# Interface mutations in a nanobody against an antibiotic biosynthesis monooxygenase

The target was an antibiotic biosynthesis monooxygenase from unclassified Gammaproteobacteria, or possibly one domain of it.

Target sequence: MTVVLEGYIRVPPNEIKTLRYKLQAHIEQTLDEESCLAFEVTQDDHDPGVFHVFEKFVDEEAFNAHQARIKVSEWGAVSKNVIRFYCKRREA

Starting nanobody, numbered sequentially rather than by an antibody scheme: QVQLVESGGGLVQPGGRLRLSCAASGFAVSDAQMQWYRQSPGTERELVAAINPNSGYTDYGDSVKGRFTISRDNAKTTVYLEMNSLKPEDTATYYCSAFRDGRIYWGRGTQVTVSS

Backbone model:
């Protein structure tokens, strides 16, 4: 069963610029993961501190491996202060 | 096993104040985004407040901003919601929640009723 994570993050105002600068590399690195089926992060059109997130992985193991990689990555470091609002579900 | 147990709800008059507590077990609260949601009958759960595990950066729902304060005590493994200037519209079941390692955990809720 595939795993879907969907929602948004809120970024502290003084960290938005740094996070945006690193975002493209994070997206590219995630999409290079063999078991990542979709990975989209887009800034909200009206609130510059909000980024919408959609992630899809082949299974729970793939999702957990991705989470472990992020925890020690440069993206993990630059995003350590965000607030995350996600729903996680399984899909066939 | 992760457990979240809310307490401190009750009946209070408009303009009053309450402090909700959430006792967490099975993890360190400094390892999770801790949050409060609320739900009135016939509505979806809505965000009240959240606190980042690393820096303590906070965010609030628009309807409670300036009146409610989320905080935590890592040594006691407890999260608080300080509610001031309460309104009848704040009447709801309040849920403690934790987001950790891509999973969302929920408490069973505590009732807050704001009425004359």
């Amino acid at each position: 069963m595939t795993v879907v994570l969907e929602g948004y993050i809120r970024v502290p105002p003084n960290e938005i610029k740094t996070l945006r600068y690193k975002l493209q590399a994070h997206i590219e690195q995630t999409l290079d993961e063999e078991s990542c089926l979709a990975f989209e992060v887009t800034q909200d059109d009206h609130d510059p501190g909000v980024f919408h997130v959609f992630e899809k992985f082949v299974d729970e193991e793939a999702f957990n491996a991705h989470q472990a990689r992020i925890k020690v990555s440069e993206w993990g470091a630059v995003s350590k202060n965000v607030i995350r609002f996600y729903c996680k579900r399984r899909e066939a | 096993q992760v457990q979240l147990v809310e307490s401190g709800g009750g009946l209070v008059q408009p303009g009053g104040r309450l402090r909700l507590s959430c006792a967490a077990s099975g993890f360190a609260v400094s390892d999770a985004q801790m949050q409060w949601y609320r739900q009135s009958p016939g509505t979806e759960r809505e965000l009240v407040a959240a606190i980042n595990p690393n820096s303590g950066y906070t965010d609030y729902g628009d309807s409670v901003k300036g009146r409610f304060t989320i905080s935590r005590d890592n040594a006691k493994t407890t999260v608080y919601l300080e509610m001031n200037s309460l309104k009848p519209e704040d009447t709801a079941t309040y849920y403690c929640s934790a987001f950790r390692d891509g999973r969302i955990y929920w408490g069973r809720g505590t009732q807050v009723t704001v009425s004359s």

All structures and changes in binding were computational predictions, and none was measured experimentally.

## The CDR2 contacts

The first design combined Ala50→Asn and Asp59→Tyr in the nanobody's CDR2. Ala50 lay against Ile83 and Phe85 on a target strand, while Asp59 formed a salt bridge with target Arg10. The pair was predicted to be strongly deleterious, so the starting sequence remained the template, the best design so far and the basis for the next. No reliable binding arrangement emerged. A polar amide beside hydrophobic side chains and the loss of a charge pair were both plausible causes.

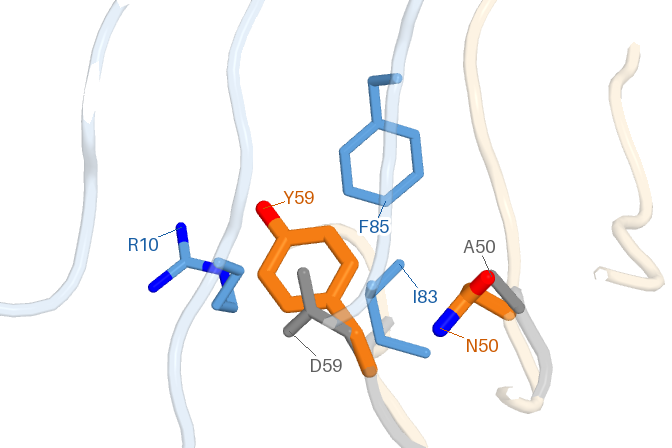
Ala50→Asn and Asp59→Tyr laid onto the template's pose, with old side chains in gray, new ones in orange, and target Arg10, Ile83 and Phe85 in blue. Only one of the repeated predictions is pictured each time, with dashes for its possible hydrogen bonds; the text follows the consensus of the predictions, so the two can differ.

Ser55→Gln was next paired with Asp59→Met. Ser55 touched and hydrogen-bonded to Asn81 in a target loop, and Asp59 was the partner of target Arg10. The modelled interface deteriorated sharply, and the nanobody could not be placed with confidence. Methionine, like tyrosine, offered no negative charge to the arginine, although the longer side chain at position 55 could equally have been responsible.

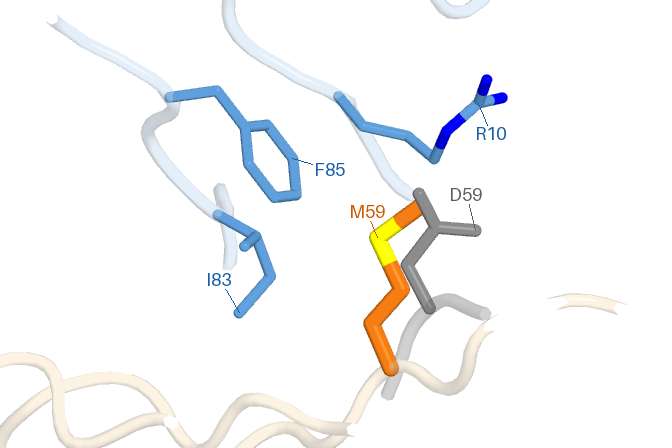
Asp59→Met beside target Arg10, Ile83 and Phe85.

## The CDR3 edge

Asp101→Arg reversed the charge of a CDR3 residue that only grazed target Phe63, Gln67 and Lys71. This mutation was predicted to impair binding severely. The new contacts were uncertain, and such slight original contacts did not readily explain the size of the effect. One possibility was that attraction to target Lys71 had given way to repulsion.

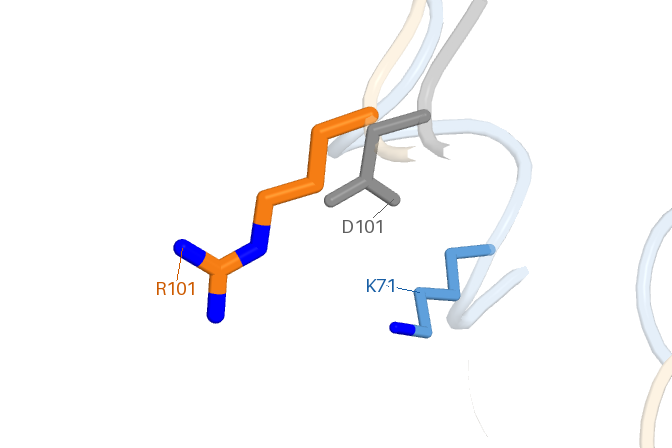
Asp101→Arg near target Lys71.

## CDR1 and CDR2 along the target loop and strand

In CDR1, Gln33→Tyr replaced a residue that rested against target Ile83 and Arg84 and hydrogen-bonded to the backbone of Arg84. A large deterioration of the modelled interface followed, with no dependable pose. Backbone groups have little freedom to adjust to a new partner, and a rigid aromatic ring probably could not reproduce the geometry of the glutamine amide.

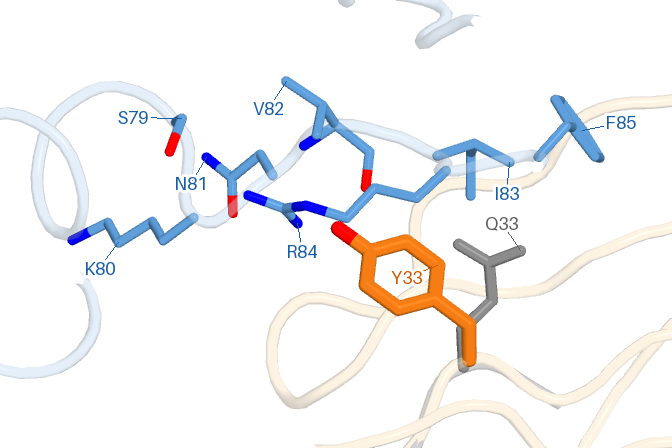
Gln33→Tyr laid onto the template's pose, alongside target residues Ser79 to Phe85.

Another design carried Asn52→Gln and Ser55→Gly. Asn52 hydrogen-bonded to the backbone of target Lys80 and Val82 and touched Asn81, the partner of nanobody Ser55. Together the mutations were predicted to be highly deleterious, and the complex was left poorly defined. Glutamine may have been too long for the space beside the loop, while glycine removed a hydroxyl and may have loosened CDR2.

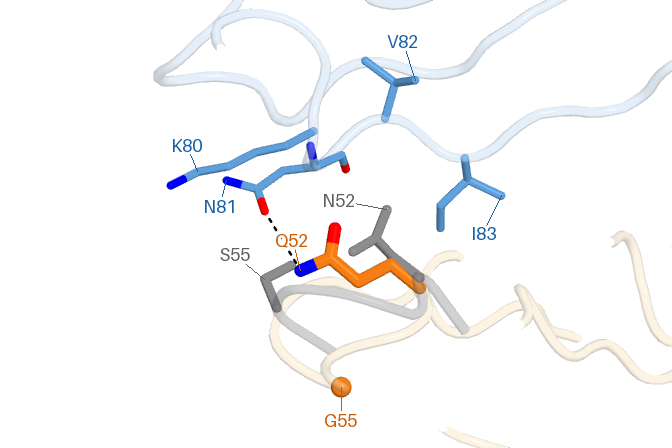
Asn52→Gln and Ser55→Gly with target Lys80, Asn81, Val82 and Ile83.

Ala50→Lys altered only the small residue facing target Ile83 and Phe85. Binding was predicted to be greatly impaired, and no trustworthy contacts could be assigned. Lysine would have brought both bulk and charge to a hydrophobic patch. The result suggested a preference for a small, nonpolar side chain, which was also consistent with the earlier design containing Asn50.

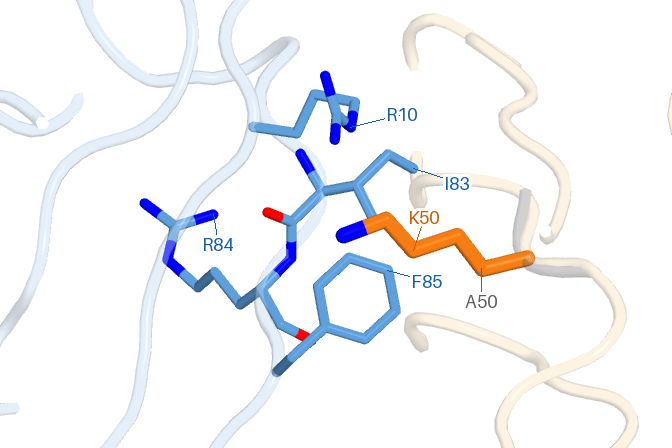
Ala50→Lys superimposed on the template's pose, with target Arg10, Ile83, Arg84 and Phe85.

Gln33→Pro exchanged the residue bonded to the backbone of target Arg84 for a compact ring. The modelled interface deteriorated markedly, leaving the nanobody's position unresolved. Proline had no polar side chain with which to reach the target strand, and its restricted backbone may also have reshaped CDR1.

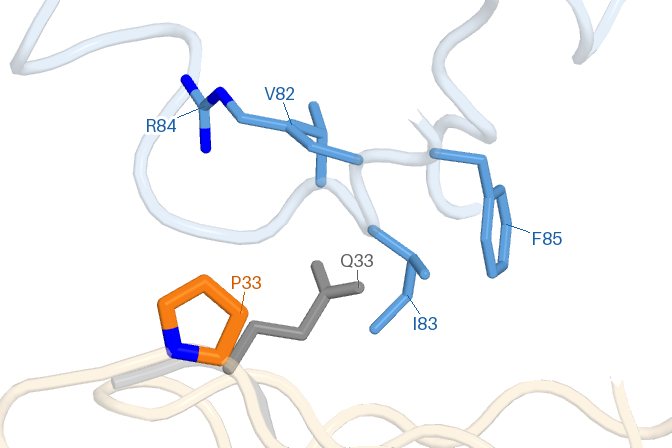
Gln33→Pro laid onto the template's pose, next to target residues Val82 to Phe85.

The neighbouring mutations Asn54→Tyr and Ser55→Thr were made together. Both original residues hydrogen-bonded to target Asn81, and Asn54 also contacted target Lys80. This design was predicted to be deleterious, though less so than the preceding ones. Its pose was uncertain, but either the aromatic ring or the added methyl group might have disturbed the polar contacts around the target loop.

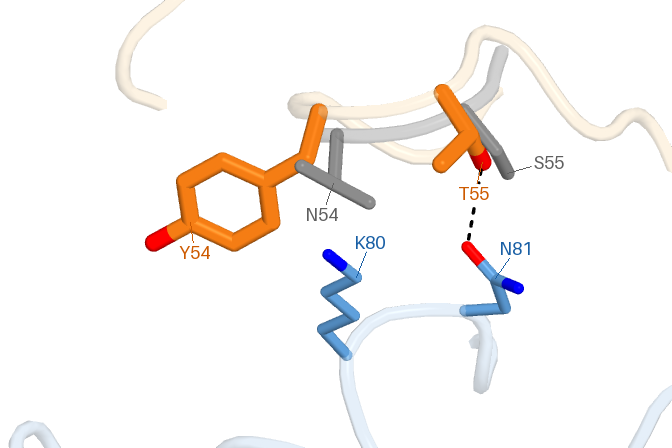
Asn54→Tyr and Ser55→Thr beside target Lys80 and Asn81.

Gln33→Leu put a hydrophobic side chain of similar size in place of the glutamine that met target Ile83 and Arg84. It was predicted to be roughly neutral and was not carried forward. The nanobody adopted a different pose, in which Leu33 lay against target Gly7, Tyr8 and Phe85. These contacts may have compensated for the lost hydrogen bond, so the result did not show that leucine suited the original arrangement.

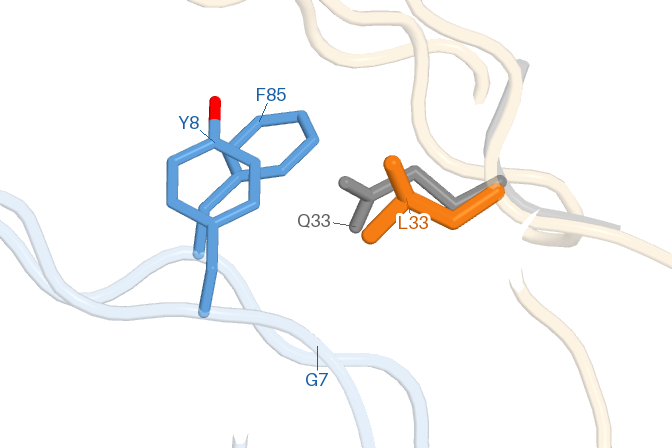
Gln33→Leu with the template laid onto the new pose, showing target Gly7, Tyr8 and Phe85.

Asn52→Pro changed the CDR2 residue that touched target Asn81 and bonded to the backbone of Lys80 and Val82. The mutation was predicted to improve binding, and this design became the template. Pro52 nestled against target Asn81 and Ile83, and nanobody Tyr57 gained a contact with Asn81. Elsewhere in the nanobody, Ala50 lost its contact with target Phe85, and Asn54 no longer engaged target Lys80 or Asn81. The close fit of the ring, perhaps with a stiffer CDR2, apparently outweighed the hydrogen bonds given up. Exposed hydrogen bonds often contribute little because water can satisfy the same groups.

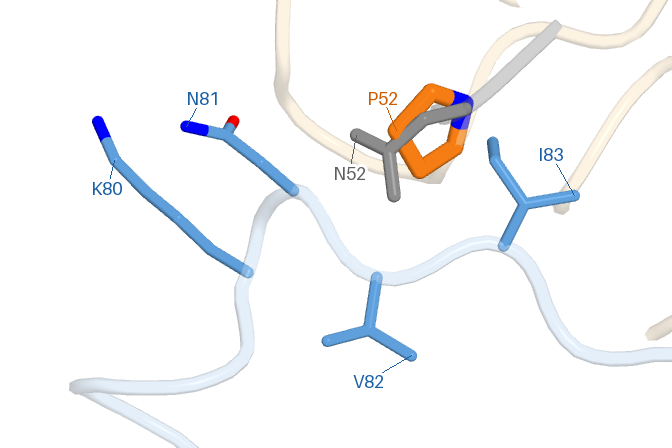
Asn52→Pro with target residues Lys80 to Ile83.

On the Pro52 template, Ile51→Val was combined with Ser55→Glu. Ile51 made only marginal contact with target Ile83, whereas Ser55 still hydrogen-bonded to target Asn81. The combination was predicted to be strongly deleterious and gave no credible pose. Glutamate may have been too long to preserve the serine's bond, although an effect of the smaller valine on the nanobody's own packing could not be excluded.

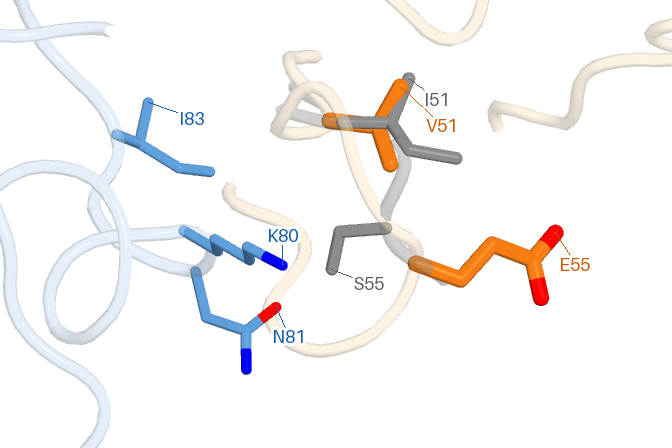
Ile51→Val and Ser55→Glu near target Lys80, Asn81 and Ile83.

Ile51→Trp and Ser55→Tyr placed aromatic rings at the same two positions, which had respectively brushed target Ile83 and bonded to target Asn81. The modelled interface again deteriorated severely, and the new contacts could not be established. Crowding was a reasonable explanation, whether within the nanobody at position 51 or against the target loop at position 55.

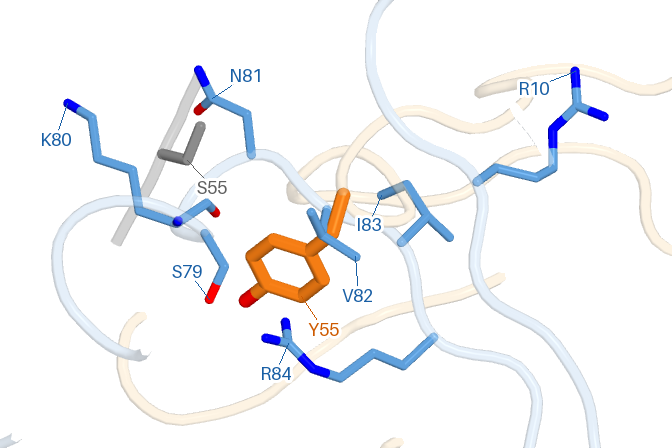
Ser55→Tyr laid onto the template's pose, with target Arg10 and residues Ser79 to Arg84.

Gln33→Asn kept the amide but shortened the side chain that contacted target Ile83 and bonded to the backbone of Arg84. It was predicted to impair binding greatly, with no well-defined complex. The amide probably fell short of the target strand, which suggested that the original pose depended on the reach of glutamine as well as its polarity.

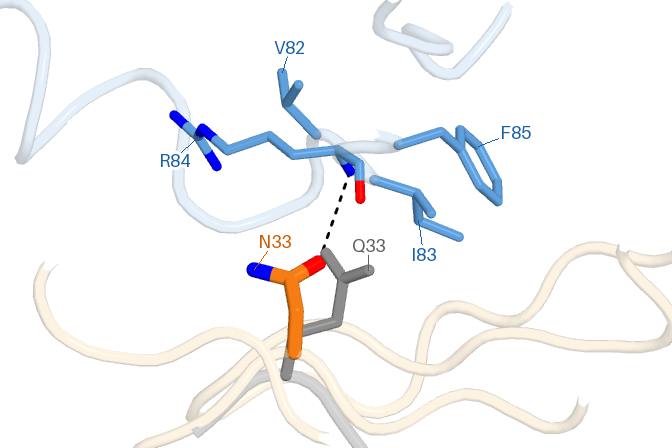
Gln33→Asn beside target Val82, Ile83, Arg84 and Phe85.

Pro52→Met and Ser55→Gly replaced the ring lying against target Asn81 and Ile83 and the serine bonded to Asn81. Their joint effect was predicted to be highly deleterious. The nanobody's placement was unreliable, and since both mutations added flexibility, CDR2 may have ceased to hold a shape complementary to the target. The length of methionine or the missing hydroxyl could also have contributed.

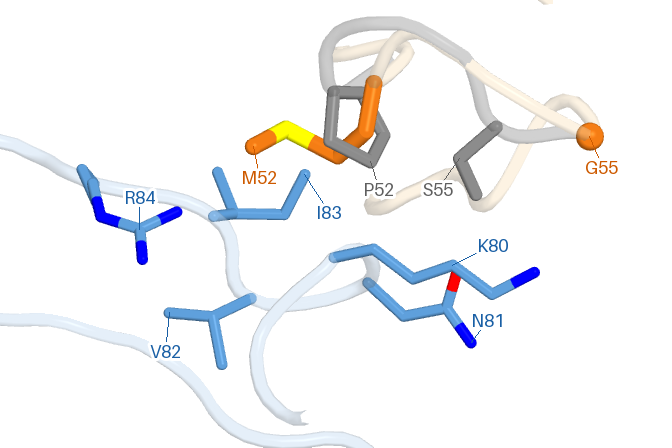
Pro52→Met and Ser55→Gly superimposed on the template's pose, with target residues Lys80 to Arg84.

Pro52→Gln changed the same neighbour of target Asn81 and Ile83 while leaving nanobody Ser55 intact. The modelled interface deteriorated steeply and yielded no dependable contacts. A change at position 52 was therefore sufficient for a large predicted loss. Every design with glutamine or methionine there had fared poorly, suggesting that the site accommodated compact residues such as asparagine and proline more readily than long, flexible ones.

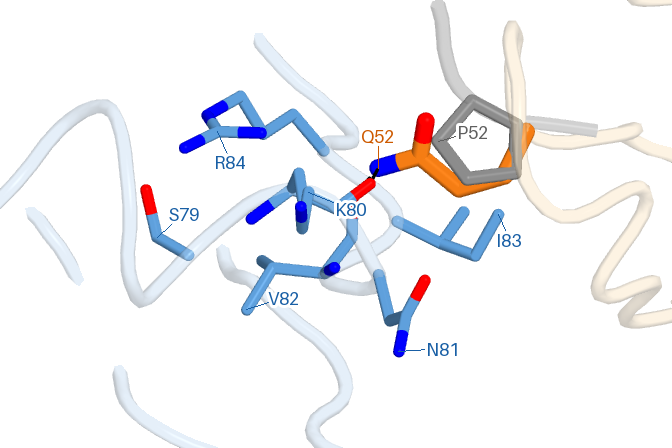
Pro52→Gln alongside target residues Ser79 to Arg84.

## The base of CDR2 and the CDR3 loop

Ile51→Leu was combined with Gly102→Tyr in CDR3. Ile51 scarcely reached target Ile83, and Gly102 made only glancing contact with target Phe63 and Lys88. The design was predicted to be strongly beneficial and became the template. Leu51 remained peripheral, whereas Tyr102 contacted target Phe63 and Gln67 on a helix and Leu5, Tyr86 and Lys88 on the strands, and hydrogen-bonded to Gln67. A salt bridge between nanobody Asp101 and target Lys71 was lost.

The tyrosine probably filled space between helix and sheet that glycine had left empty, offering both a broad nonpolar surface and a polar group. It was the likelier source of the gain, but neither mutation was examined alone, so a contribution from Leu51 remained possible.

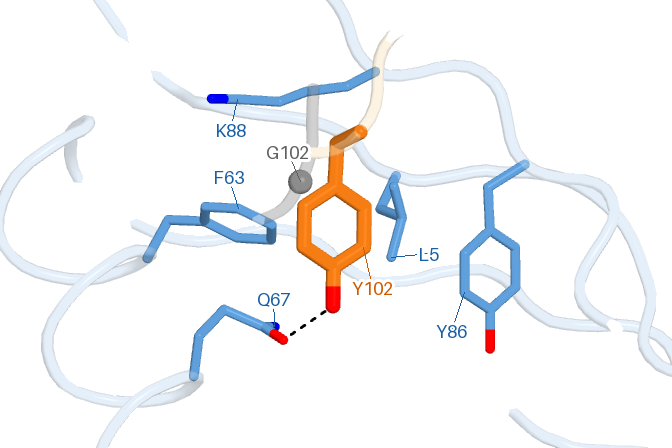
Gly102→Tyr among target Leu5, Phe63, Gln67, Tyr86 and Lys88.

## The interface as a whole

The best design overall carried Ile51→Leu, Asn52→Pro and Gly102→Tyr. Its interface was modelled with confidence, and its predicted binding was greatly improved over that of the starting nanobody.

Final sequence: QVQLVESGGGLVQPGGRLRLSCAASGFAVSDAQMQWYRQSPGTERELVAALPPNSGYTDYGDSVKGRFTISRDNAKTTVYLEMNSLKPEDTATYYCSAFRDYRIYWGRGTQVTVSS

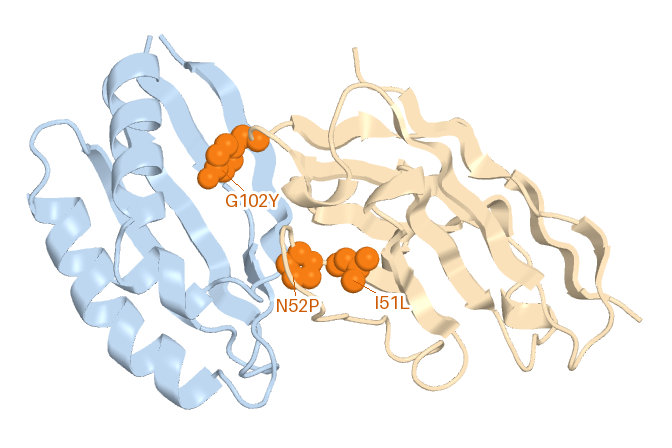
The whole final complex, with the target in pale blue, the nanobody in pale orange, and the side chains from Ile51→Leu, Asn52→Pro and Gly102→Tyr as orange spheres.

The predictions favored a binder that followed the target's loop and strand from Asn81 to Tyr86 and extended toward the helix bearing Phe63 and Gln67. On the nanobody, this meant a glutamine at position 33 to reach the target backbone, a small nonpolar residue at 50, a compact proline at 52, and a tyrosine at 102, seen only together with Leu51. Nanobody Leu47, Tyr57 and Phe99 covered target Phe85, Pro12 and Tyr86, respectively, but were never varied. Keeping Ser55 for target Asn81 and Asp59 for target Arg10 also appeared preferable, although both were changed only in paired mutations.

The predictions argued against tyrosine, proline or asparagine at nanobody position 33, long flexible side chains at 52, lysine at 50 and arginine at 101. Overall, they favored preserving the close fit along the target strand and adding bulk where the interface appeared to have room for it, beside the target helix.